# Mutating an antibody Fv against a Methanobrevibacter winged helix protein

The target was the ArnR1-like winged helix-turn-helix domain-containing protein from Methanobrevibacter.

Target sequence: MDEKEMYEILGYIKISPYRTETLKAINNELKMPSEIAKEINISTSQVSAALSDLKKKNLVICVNEEVRKGRLYKCTDLGKEILKKI

Starting Fv, with heavy (HC) and light (LC) chains each numbered sequentially: VH: EVQLQQSGTVLARPGASVKMSCEASGYTFTYLWMHWLKKRPGQGLEWIGTIFPHIGHASYNQRFKGKAKLTAVTSTSTAYMELSSLTNEDSAVYYCTRFDHDPRRDDIDFYWGQGTTLTVSS VL: DIQMTQTTSSLSASLGDRVTISCRASQDIEKYLTWYQQKPDGTVKLLIYYGSKLQSGVPSRFSGSGSGTDYSLTISNLEQEDVANYFCQQDFDDTETFGGGTKLEIK

Structure prediction before any mutation:
Amino acid sequence: MDEKEMYEILGYIKISPYRTETLKAINNELKMPSEIAKEINISTSQVSAALSDLKKKNLVICVNEEVRKGRLYKCTDLGKEILKKI
Amino acid sequence: EVQLQQSGTVLARPGASVKMSCEASGYTFTYLWMHWLKKRPGQGLEWIGTIFPHIGHASYNQRFKGKAKLTAVTSTSTAYMELSSLTNEDSAVYYCTRFDHDPRRDDIDFYWGQGTTLTVSS
Amino acid sequence: DIQMTQTTSSLSASLGDRVTISCRASQDIEKYLTWYQQKPDGTVKLLIYYGSKLQSGVPSRFSGSGSGTDYSLTISNLEQEDVANYFCQQDFDDTETFGGGTKLEIK
Repeated sequence: MDEKEMYEILGYIKISPYRTETLKAINNELKMPSEIAKEINISTSQVSAALSDLKKKNLVICVNEEVRKGRLYKCTDLGKEILKKI
Repeated sequence: EVQLQQSGTVLARPGASVKMSCEASGYTFTYLWMHWLKKRPGQGLEWIGTIFPHIGHASYNQRFKGKAKLTAVTSTSTAYMELSSLTNEDSAVYYCTRFDHDPRRDDIDFYWGQGTTLTVSS
Repeated sequence: DIQMTQTTSSLSASLGDRVTISCRASQDIEKYLTWYQQKPDGTVKLLIYYGSKLQSGVPSRFSGSGSGTDYSLTISNLEQEDVANYFCQQDFDDTETFGGGTKLEIK
């Protein structure tokens, strides 16, 4: 990854505590929005919004898109690289 | 036709552990969440937790963390719940349920096991 | 957790009556509300999903209404087979919480 692109992604994440804490809460695990919300003490809707933002940047993926609720997320390889720097 | 068949009545002593089962037939077991519920007389249903059998991921109501353990065996289409450190408060009927809820669909896939009665007595 | 409240625990009515059973959520659940019927033999049927959508095979005398935090199940033209416990369940988040139920009896 281009150093400029990495810097831009880091800025995008760090400007939002919800994005930062959501990514940290997933870490190397599989978690659904309610589990993350409980861990970082914010609403599930705030977590879902953060997950959407992270997914758009290819930092997380959903492994069971077929369900409406109970979607499980994990970090991509890029997301794990970002975790190392935050 | 889809059925959820639960294991039979369990009599147990305080402090013991029990493992009960929920066998699914006639549908794809692995791609829907399987939920477990507790029903005591005179009380409403309590959600214990859920498991996604394909992945093996279980998630629990905080009140049941450390009390319940959910597992699944996809080759036999069977979900299991183990309850540990039993007390009188664990005496209840336990249900497994499965549903897929999407409001854009005409109908909901919905299945409810017949229940397993657990009695904990000294 | 989203709490679901059914303040009426039992209800007695006559054949042919119309009854309404209420359910309140502790927060807006955006119509993700399901109604169930549990017969005395323990069998459970899904009646209504997404607040007002009738499940296939359920008689049209059952109807659901409401939005936000307040939801209702209405049973018109009561029949003897309607003797059951009726409970609501929120399907909004990835947990499941249920109302305490309302037992319907025919006098």

All structures and binding effects here were computed, so they are plausible estimates rather than measurements.

## CDR-H2 and CDR-L3

HC I55W, applied to the starting Fv, yielded a binder predicted to be about equivalent to it. In CDR-H2, isoleucine had rested on target L72, and tryptophan also reached target L30 and V63. However, HC F52 traded target V67 for L72, and HC S59 lost its hydrogen bond to target E35, which may have offset the wider hydrophobic contact. The starting Fv remained the parent sequence.

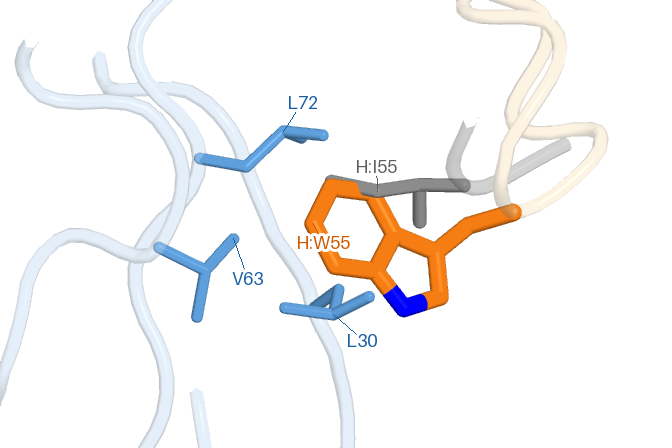
HC I55W, with the old side chain in gray, the new one in orange, and target L30, V63 and L72 in blue. Throughout, dashed lines are the polar contacts of just the one model drawn; the description keeps to bonds found in a majority of the models.

Mutant LC D94K gave a large loss in predicted affinity and was dropped. The CDR-L3 aspartate had lain against target M32 and S34, hydrogen bonding to the serine's side chain and backbone. The mutant could not be placed reliably, but a long, positive lysine seemed a poor substitute for a short hydrogen bond acceptor.

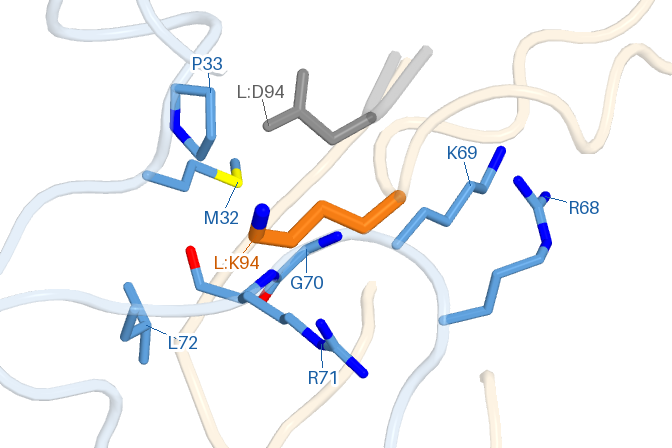
LC D94K overlaid on the parent's pose, with target M32, P33 and R68 through L72.

With LC E96R in place, the binder was predicted to fall far short of the parent sequence. The glutamate had only grazed target K69, and the mutant's binding geometry was uncertain. So slight a contact explained little, although repulsion between arginine and that lysine was plausible. Glutamate stayed.

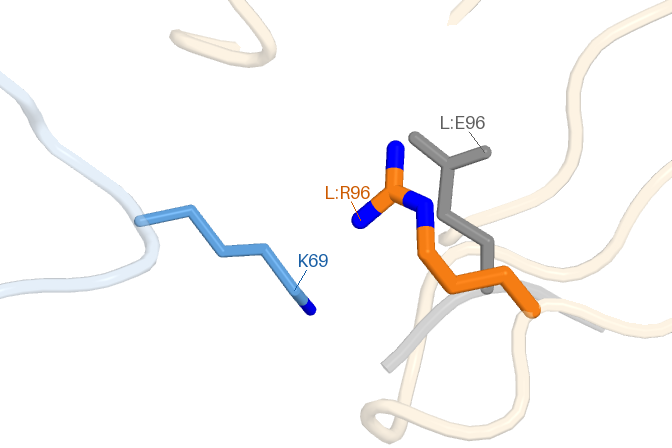
LC E96R, shown with target K69.

With HC H57S in place, the modelled binder appeared to underperform the parent sequence. The CDR-H2 histidine had hydrogen bonded to target E35 and leaned on target L72. No dependable structure emerged for the mutant, but serine was probably too small to do both jobs. It was not kept.

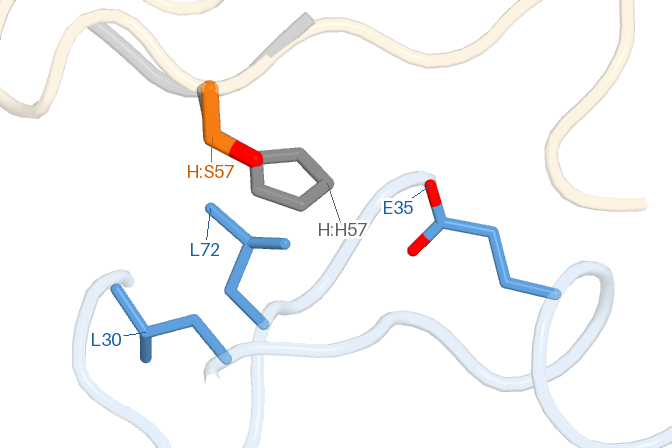
HC H57S overlaid on the parent's pose, with target L30, E35 and L72.

## Around the target's R68–G70 loop

HC W33Y/LC D93Y, when placed in the parent sequence, shifted predicted binding sharply for the worse and was discarded. The CDR-H1 tryptophan had covered target M32, G70 and L72 and hydrogen bonded to the G70 backbone. LC D93 had bonded to target K69 through its own backbone. Losing the broad indole or a negative charge could each have been costly, but the mutant's placement was uncertain and neither mutation was tested alone.

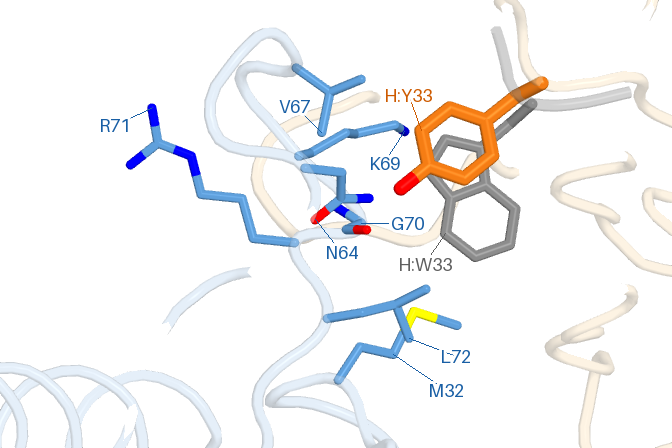
HC W33Y overlaid on the parent's pose, with target residues including M32, G70 and L72.

The LC D91N change hurt predicted binding and was set aside. This CDR-L3 aspartate had formed salt bridges with target R68 and K69, and its backbone had hydrogen bonded to R68. Asparagine has nearly the same shape without the charge, which suggested that the charge mattered, though there was no trustworthy mutant complex to inspect.

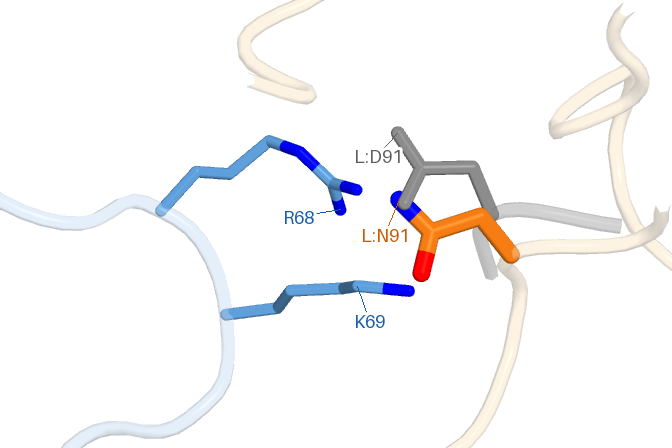
LC D91N overlaid on the parent's pose, with target R68 and K69.

## The heavy-chain loops at target E35 and E66

HC H57Y/P103V, applied to this binder, yielded a tighter predicted binder and became the parent sequence. Tyrosine preserved histidine's contacts with target E35 and L72 and added packing against target L30. In CDR-H3, proline had merely brushed target R68, whereas valine lay along E66, V67 and R68. Its backbone hydrogen bonded to target R68 and to the backbone of E66.

The pose also shifted. HC Y31 met target E66, HC D100 met target V67, and HC H101 paired backbones with target R68. In exchange, HC F52 left target V67, HC I55 left target L72, and HC S59 lost its bond to target E35. Replacing proline frees a backbone NH, which may have helped the loops pair, but neither mutation could be credited alone.

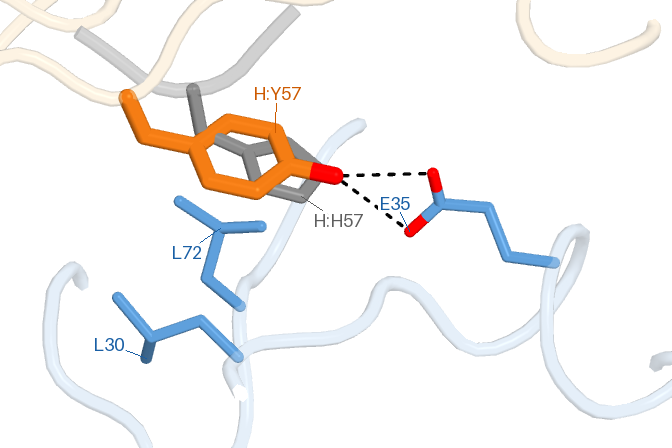
HC H57Y, shown with target L30, E35 and L72.

Mutant HC V103L showed a loss in predicted affinity, so valine stayed. Leucine still touched target R68 but gave up valine's backbone hydrogen bonds and its packing on target E66 and V67. The backbones of HC D102 and R105 also released target R68, and HC D100 left target V67. The shorter, β-branched valine probably let CDR-H3 lie closer to the target loop.

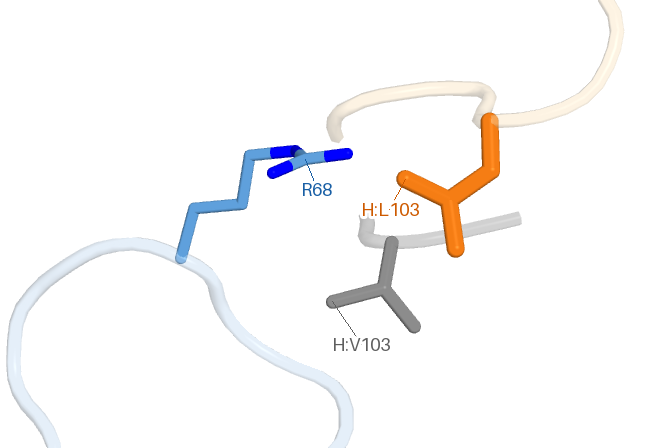
HC V103L with target R68, the parent overlaid on the mutant's pose.

With HC Y31K in place, the binder was predicted to outperform the parent sequence, and replaced it. In CDR-H1, tyrosine had simply rested against target E66. Lysine kept that contact and added a salt bridge, suggesting that a positive charge suited this acidic spot. Elsewhere, target K69 gained a hydrogen bond from the LC F92 backbone and a salt bridge with LC D94, which no longer sat close to the like charge of target E35.

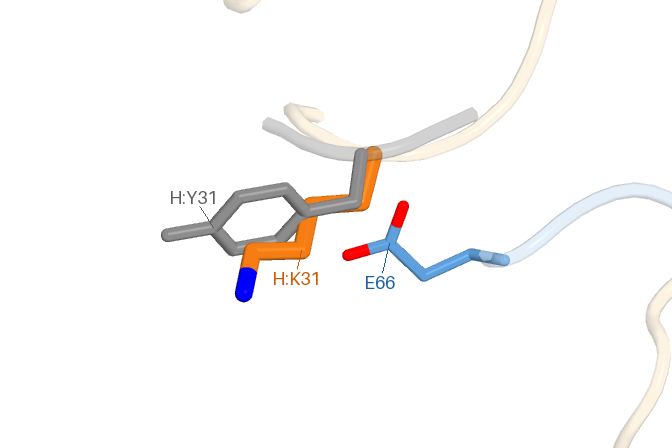
HC Y31K, shown with target E66.

## CDR-H3 and its neighbours

With HC L32M/R105L in place, the modelled binder appeared far weaker than the parent sequence, and the pair was dropped. HC L32 had lightly touched target V67, and the HC R105 backbone had hydrogen bonded to target R68. Neither replacement held a consistent contact. Target K69 gained bonds, but the HC K31 salt bridge, HC D100 packing and HC H101 backbone pairing were lost. One or both original residues may have supported the shape of these loops.

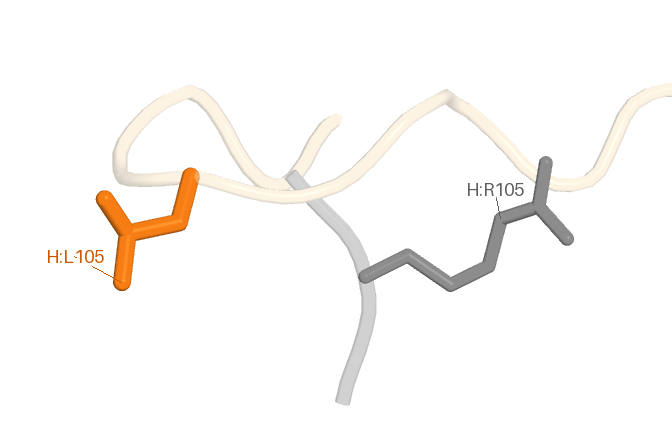
HC R105L, with the parent overlaid on the mutant's pose and no target residue near enough to draw.

HC H101D/LC Y32E, when placed in the parent sequence, shifted computed binding unfavorably and was not kept. The histidine had packed against target R68 and K69, and the CDR-L1 tyrosine against K69. Aspartate retained the backbone pairing and formed a salt bridge with target R68, while glutamate formed one with target K69. These apparently did not repay the losses, which included the HC K31 salt bridge, HC V103 packing on target V67, and the LC F92 bond to target K69.

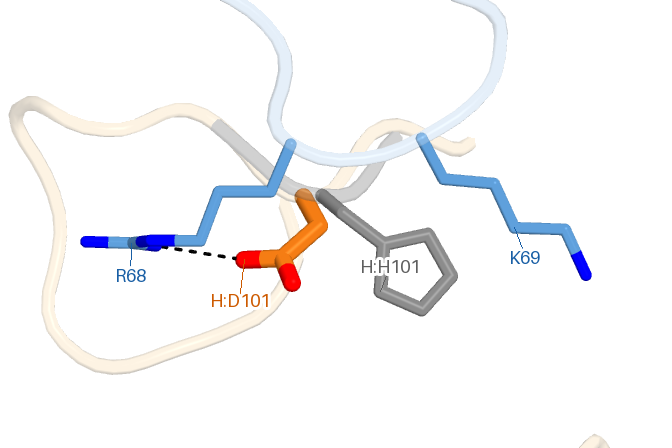
HC H101D, shown with target R68 and K69.

The HC D102T change hurt predicted binding, and aspartate was retained. It had only skimmed target E66 and R68, whereas the threonine backbone hydrogen bonded to R68. The LC D93 backbone also gained a bond to target K69. However, HC K31 lost its salt bridge, HC H101 came off target K69, and HC V103 came off target V67. The aspartate may have mattered mainly by positioning its neighbours.

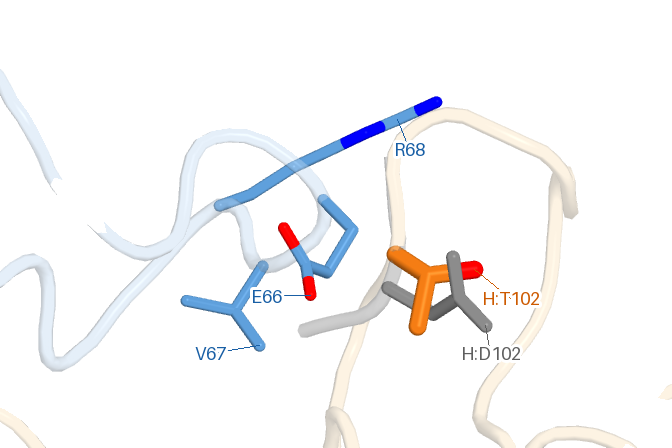
HC D102T, shown with target E66, V67 and R68.

## The target's V63–K69 and M32–K38 stretches

HC K31R/LC Y32V, applied to this binder, yielded a much looser predicted binder and was discarded. Arginine kept lysine's packing and salt bridge at target E66 and added a hydrogen bond to the target V63 backbone. Valine, however, lost tyrosine's contact with target K69, which also parted from HC H101 and LC F92 while gaining a bond from LC D93. Poorer packing around that lysine was a plausible cause, though the mutations were not separated.

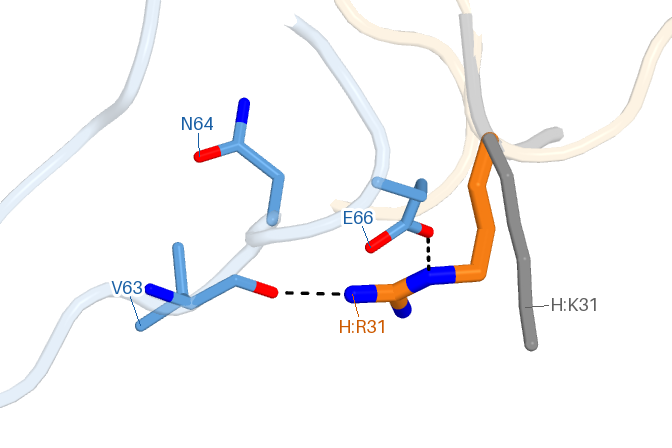
HC K31R, shown with target V63, N64 and E66.

Mutant HC S59K/LC F92Y lost predicted affinity and was not carried forward. Serine had scarcely reached target M32 and E35, whereas lysine packed against both and formed a salt bridge with E35. At LC 92, the backbone bond to target K69 gave way to a faint contact. LC D94 gained a salt bridge with target K38 but lost its bond to S34 and approached the negative E35. HC W33 also left target M32, and HC H101 left target K69. This disruption, from either mutation, seemed to outweigh the new charge pairs.

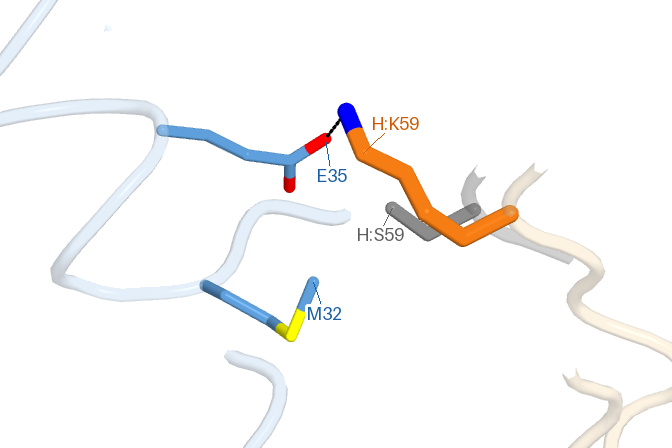
HC S59K, shown with target M32 and E35.

With HC D100S in place, the binder was predicted to outperform the parent sequence, and the mutation was kept. The CDR-H3 aspartate had packed against target V67, which serine hardly touched, and HC K31 lost its salt bridge with target E66. The contacts did not explain the gain.

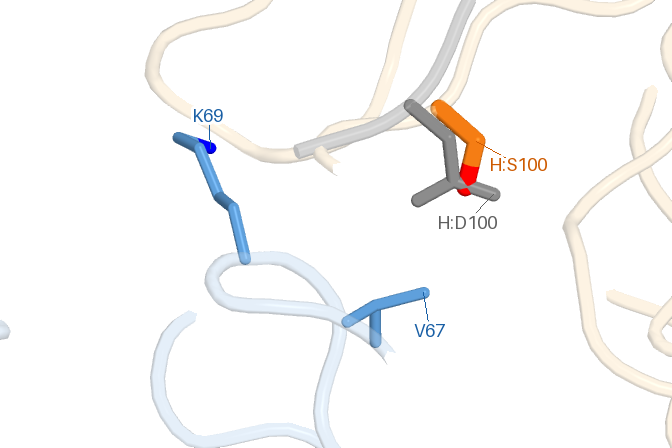
HC D100S, shown with target V67 and K69.

## The whole interface

The best design carried HC Y31K/H57Y/D100S/P103V with an unchanged light chain, and was predicted to bind far better than the starting Fv.

Final sequence: VH: EVQLQQSGTVLARPGASVKMSCEASGYTFTKLWMHWLKKRPGQGLEWIGTIFPHIGYASYNQRFKGKAKLTAVTSTSTAYMELSSLTNEDSAVYYCTRFSHDVRRDDIDFYWGQGTTLTVSS VL: DIQMTQTTSSLSASLGDRVTISCRASQDIEKYLTWYQQKPDGTVKLLIYYGSKLQSGVPSRFSGSGSGTDYSLTISNLEQEDVANYFCQQDFDDTETFGGGTKLEIK

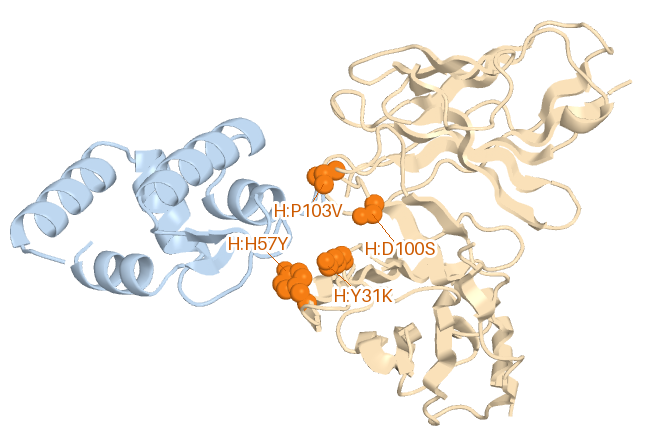
The final complex, with the target in pale blue, the binder in pale orange, and side chains that differ from the start as orange spheres.

The predictions favored a binder that held the target's E66–G70 loop largely through backbone hydrogen bonds. In the confidently modelled final complex, these came from HC H101, D102, V103 and R105 and from LC D91 and F92. Compact valine was preferred to leucine at HC 103, and serine to aspartate at HC 100. Lysine was preferred to tyrosine at HC 31, facing target E66, although its salt bridge did not persist.

Over target L30, M32 and L72, the favored designs had aromatic side chains that could also hydrogen bond: tryptophan at HC 33, reaching the target G70 backbone, and tyrosine at HC 57, reaching target E35. On the light chain, the predictions favored keeping acidic residues at 91, 94 and 96 near the target's basic loop, with LC Y32 against target K69.

They argued against neutralizing LC D91, reversing the charge of LC D94 or E96, or shrinking HC 57 to serine. Extra bulk at HC 55 brought no predicted gain, and mutants that added salt bridges while disturbing the packing and backbone bonds around target V67–K69 fared worse.